# An antibody Fv against the longin domain of VAMP7A

A glutamate projects from a loop of the target, the longin domain of vesicle-associated membrane protein 7A from Dictyostelium discoideum, and meets side chains from both halves of an antibody Fv. Beside it, strand and helix residues form a mixed surface of hydrophobic and basic groups. The structures and effects on binding described here are a prediction model's plausible estimates, not measurements.

Target sequence: ILYACVSYKGVCLVEHKIANGNFIDLARRLITKIPPTSKKIYTSENHNFHYISENDLAFLCLCHEKLGVQIPSEFLSDIRQQFIRSYGQSFSQNSPTATYDPFIRVL

Starting Fv: VH: QVQLVQSGAEVKKPGSSVKVSCKASGGSLDDYGIHWVRQAPGQGLEWIGRILPENGKTNYNQKFKGRATITADKSTSTAYMELSSLRSEDTAVYYCARTDLENPGLLDYWGQGTLVTVSS VL: QIQLTQSPSSLSASVGDRVTITCSASSSIFFIYWYQQKPGKAPKAWIYYDDILESGVPSRFSGSGSGTDYTLTISSLQPEDFATYYCQQDEDNIYTFGGGTKVEIK

Residues are numbered sequentially along each chain, not by an antibody convention, and binder residues are marked VH or VL. At the start, the glutamate, target E45, forms a salt bridge with VH R50, while VL covers the surface around target L30, K40 and Y42. Each step edits the parent sequence, meaning the best design so far, and is compared with it.

## The E45 loop and the neighboring helix

Step 1 combines VH G33S in CDR-H1 with VH E54I in CDR-H2, and predicted affinity increases slightly. The glycine only grazes target E45, whereas serine supplies a hydroxyl that hydrogen-bonds to it. VH E54 has a marginal contact with target N46, and isoleucine finds no stable partner. The new hydrogen bond is a plausible source of the gain, but the two edits are not separated. Both enter the parent sequence.

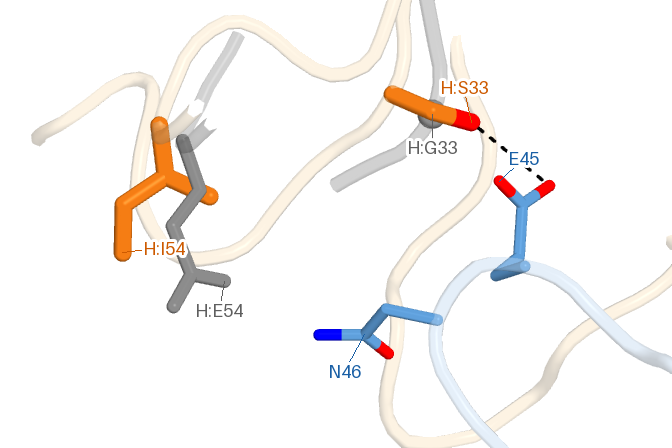
VH G33S and VH E54I are shown with old side chains in gray, new ones in orange, and target E45 and N46 in blue. Dashes in these pictures mark polar contacts in a single prediction; the text goes by what most predictions agree on, which may be fewer bonds.

Step 2, VL F31W in CDR-L1 with VL Y49D in CDR-L2, is predicted to bind far worse. In the parent sequence, VL F31 rests against target L26, R29, L30 and Y42, and VL Y49 against target L26. The edited Fv cannot be placed reliably, so its contacts are unknown. A larger ring may crowd this patch, or a carboxylate may sit poorly beside leucine. Neither edit is kept.

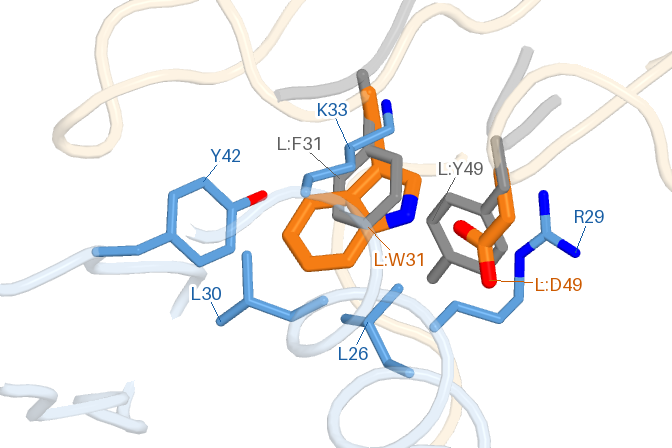
VL F31W and VL Y49D are shown with target L26, R29, L30, K33 and Y42.

Step 3 pairs VH S33R with VL S28D in CDR-L1 and is disfavored by the calculation. Arginine lies against target E45 and replaces the serine's hydrogen bond with a salt bridge, while VH T99 and VH P104 lose their packing on that glutamate. VL residue 28 stays at the fringe of target K40. The long arginine may displace its neighbors despite its complementary charge, although it is not tested alone. The pair is dropped.

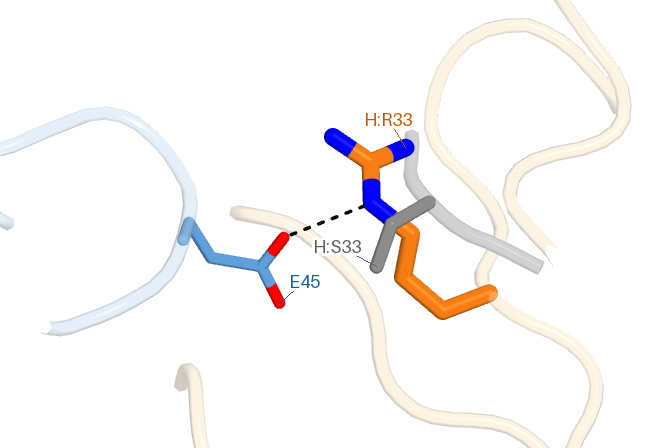
VH S33R is shown beside target E45.

In step 4, VH S33V alone is expected to hurt binding. No dependable bound arrangement emerges to explain why. Valine lacks the hydroxyl that serine offers target E45, and its branched, nonpolar side chain probably makes a poor neighbor for a carboxylate. Serine stays.

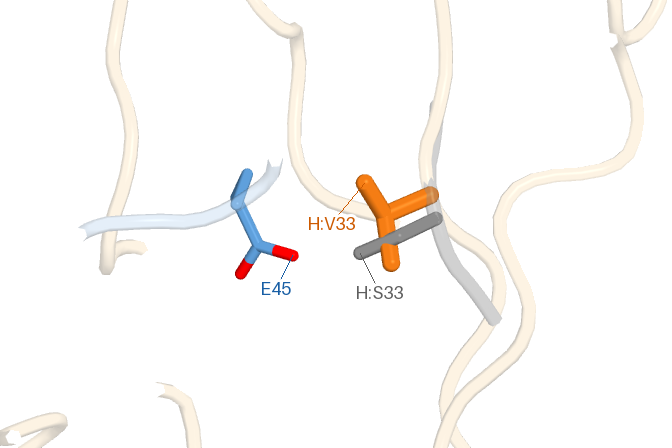
VH S33V is drawn with target E45.

Step 5 makes VH E102L in CDR-H3, and predicted affinity decreases. The backbone hydrogen bond between this residue and target N22 gives way to leucine packing against target G21. New contacts elsewhere, including a hydrogen bond from VL Y70 to target K33, do not compensate. The loop may settle less well without its link to the helix, and the edit is discarded.

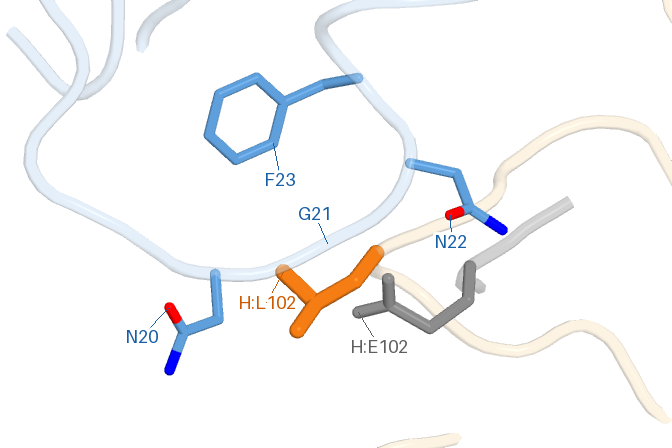
VH E102L is shown near target N20, G21, N22 and F23.

Step 6, VH S33A with VL N93L in CDR-L3, is computed to be unfavorable. Alanine cannot make the serine's hydrogen bond to target E45. Leucine lies against target T43 and E45 but gives up the asparagine's bond to the E45 backbone, and VL Y95 also loses its bond to that glutamate. Stripping polar partners from a charged residue is a likely cost, though this step cannot apportion it. Both edits are set aside.

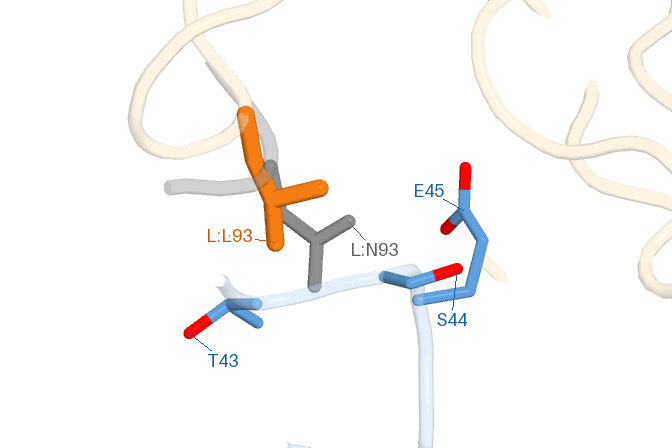
VL N93L is shown with target T43, S44 and E45.

Step 7 joins VH H35K in CDR-H1 to VL F31I, leaving predicted affinity about the same. Lysine turns the histidine's hydrogen bond with target E45 into a salt bridge. Isoleucine keeps the phenylalanine's contacts with target L26, R29 and L30 but no longer reaches Y42. A gain may offset a loss, or both edits may be neutral. The parent sequence stands.

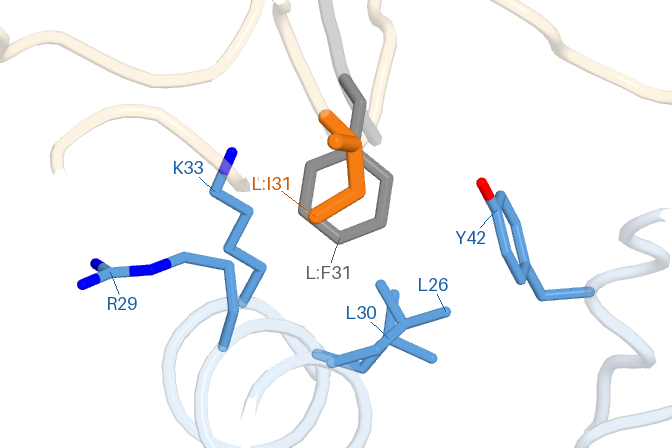
VL F31I is drawn among target L26, R29, L30, K33 and Y42.

Step 8, VH E102G, is computed to be roughly neutral. Glycine preserves the backbone hydrogen bond with target N22 despite having no side chain. Together with the leucine result, this suggests that the position of the backbone matters more here than the charge. The glutamate is retained.

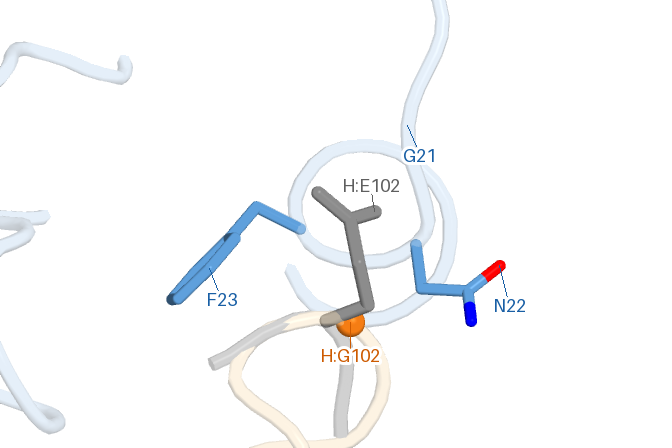
VH E102G is shown with target G21, N22 and F23.

## The K40 strand and the edges of the site

Step 9 combines VL D92N and VL N93L in CDR-L3, and predicted binding hardly changes. VL residue 92 remains peripheral, near target I41. Leucine again loses the bond to the target E45 backbone and settles on target T43 and S44, while VH T99 gains a hydrogen bond to E45. Tolerance of leucine here hints that VH S33A is the costlier edit in step 6, though the accompanying edits differ. The pair is not adopted.

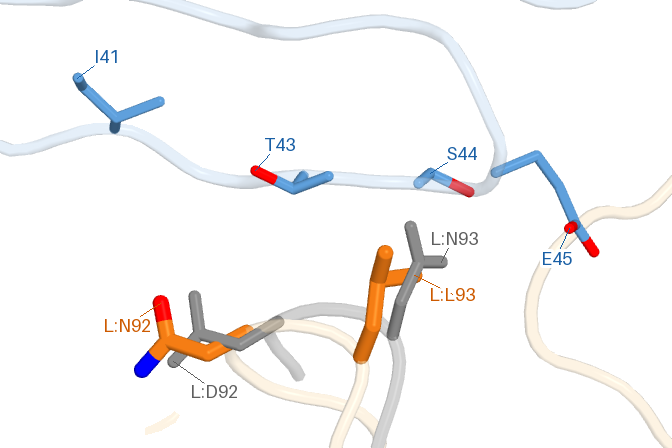
VL D92N and VL N93L are shown along target I41, T43, S44 and E45.

With step 10, VL F30D in CDR-L1, predicted affinity increases greatly. The phenylalanine lies against target L30, K40, Y42 and Y51 and has a backbone hydrogen bond with target K33. Aspartate keeps all of these contacts, adding a salt bridge to K40 and a hydrogen bond to Y51. Although this niche accommodates an aromatic ring, its lysine amine and tyrosine hydroxyl appear better served by a short carboxylate. The edit joins the parent sequence.

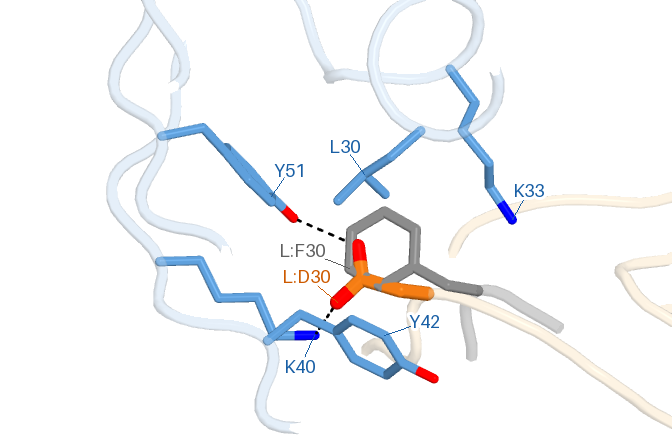
VL F30D is shown among target L30, K33, K40, Y42 and Y51.

Step 11, VH N55K in CDR-H2, is expected neither to help nor to hurt. In the parent sequence, the asparagine only skims target E65. Lysine forms no salt bridge with that acid and instead comes close to the like charge of target K66. This edge position may be exposed enough to tolerate the mismatch. Asparagine stays.

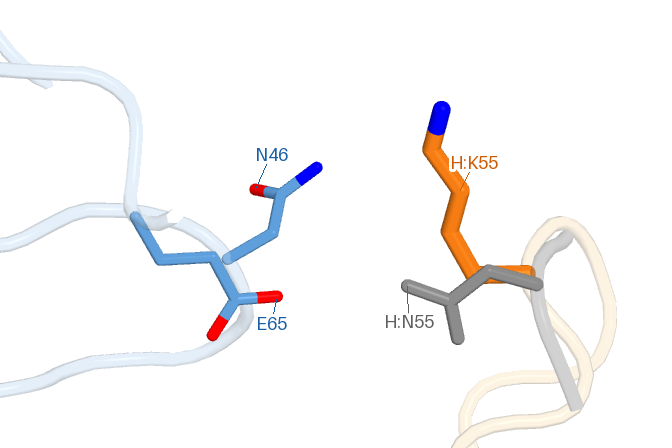
VH N55K is drawn with target N46 and E65.

Step 12 couples the reversion VL D30F with VL N93L and is strongly disfavored by the calculation. Phenylalanine still occupies the niche but loses the salt bridge to target K40 and the hydrogen bond to target Y51. Leucine rests on target T43 without bonding to the E45 backbone, and the salt bridge from VH K57 to target E65 also disappears. Steps 9 and 10 point to the reversion as the probable main cost. Neither edit is carried forward.

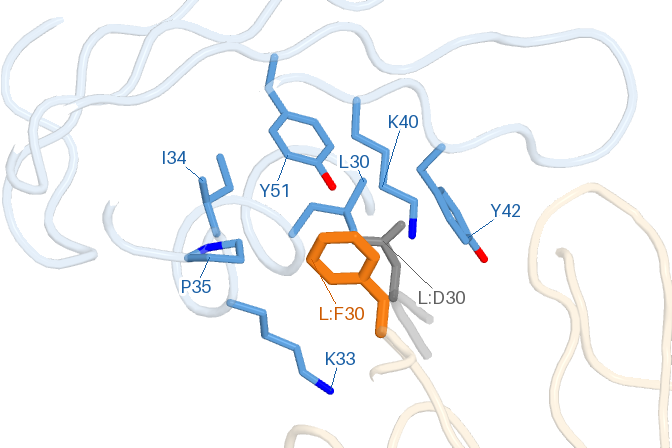
VL D30F is shown with target L30, K33, I34, P35, K40, Y42 and Y51.

Step 13 takes VL D92N alone, with no appreciable change in predicted affinity. Acid and amide alike make only glancing contact with target I41 and T43, so the charge seems to have little to do here. The parent sequence keeps aspartate.

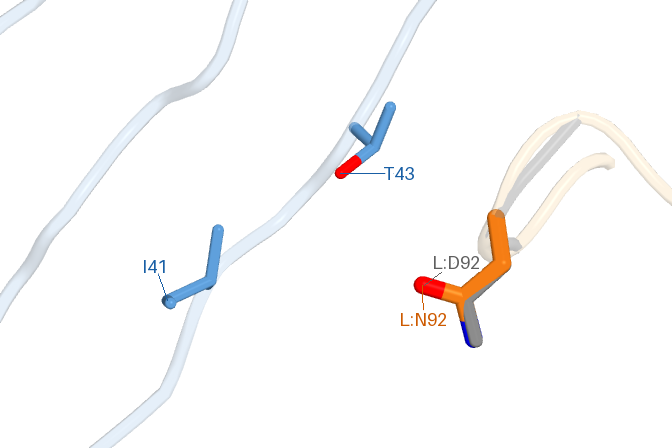
VL D92N is shown beside target I41 and T43.

## CDR-H3 and CDR-L3 along target K40 to E45

Step 14, VH T99V in CDR-H3, is predicted to bind about as well as the parent sequence. The threonine by now has little contact with target E45. Valine, similar in shape but without a hydroxyl, packs against that glutamate, and VH H35 gains a hydrogen bond to it. The threonine hydroxyl appears dispensable, but the edit is not taken up.

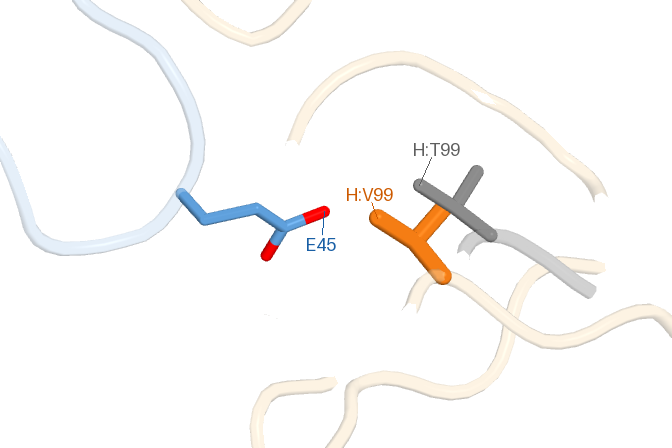
VH T99V is drawn next to target E45.

In step 15, VL E91Y in CDR-L3 is computed to be highly unfavorable. The glutamate forms a salt bridge with target K40 and lies against target Y42, whereas tyrosine merely leans on K40. VL D30 also loses its packing against target L30 and K40. The bulky, neutral ring probably both removes a charge pair and disturbs the neighboring acid. Glutamate is kept.

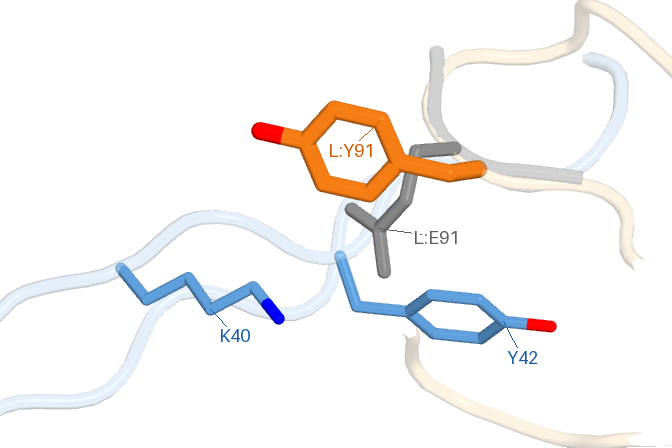
VL E91Y is shown with target K40 and Y42.

Step 16, VH T99A, is slightly favored by the calculation. Alanine, like threonine, hardly engages target E45, and no other contact changes, so the contacts do not explain the gain. Since valine is neutral here, smaller size may offer a little relief. Alanine enters the parent sequence.

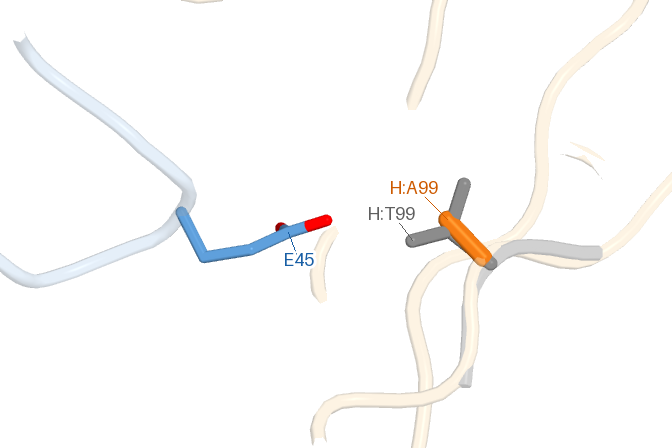
VH T99A is shown near target E45.

Step 17 applies VL D92N to this parent sequence, and predicted affinity is essentially unchanged. The residue remains on the margin of target I41 and T43. Elsewhere, target R29 trades packing with VL Y49 and VL I52 for a salt bridge with VL D50. The edit is left out.

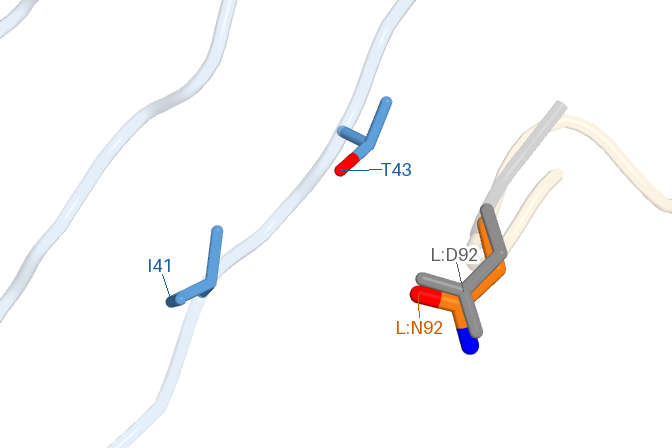
VL D92N is drawn with target I41 and T43.

## The interface as a whole

The best design is that of step 16, which carries VH G33S, VH E54I, VH T99A and VL F30D. It is predicted to bind far better than the starting Fv, and its interface is modelled with confidence.

Final Fv: VH: QVQLVQSGAEVKKPGSSVKVSCKASGGSLDDYSIHWVRQAPGQGLEWIGRILPINGKTNYNQKFKGRATITADKSTSTAYMELSSLRSEDTAVYYCARADLENPGLLDYWGQGTLVTVSS VL: QIQLTQSPSSLSASVGDRVTITCSASSSIDFIYWYQQKPGKAPKAWIYYDDILESGVPSRFSGSGSGTDYTLTISSLQPEDFATYYCQQDEDNIYTFGGGTKVEIK

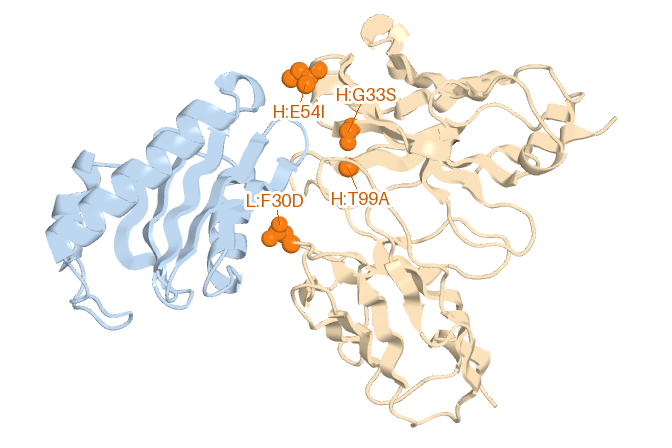
The final complex is shown with the target in pale blue, the Fv in pale orange, and side chains that differ from the start as orange spheres.

Above all, the predictions favor acids around target K40: aspartate at VL 30, which also bonds to target Y51, and glutamate at VL 91. An aromatic ring at either position is strongly disfavored. Around target E45, they favor a small hydrogen-bond donor at VH 33, alongside the salt bridge from VH R50, and mildly prefer alanine at VH 99.

On the helix, the favored design keeps hydrophobic packing from VL F31, VL Y49 and VH P104, plus the backbone bond from VH 102 to target N22. VL D50 and VL D51 pair with target K33 and R29, and VH K57 with target E65, though these, like VH R50, are never edited. VH 55 and VL 92 appear tolerant of the replacements tried.

The calculations argue against valine at VH 33 and leucine at VH 102. Less certainly, because the edits come in pairs, they also discourage arginine or alanine at VH 33, and tryptophan at VL 31 together with aspartate at VL 49. Overall, they favor side chains that satisfy the target's charged and polar groups within the space available.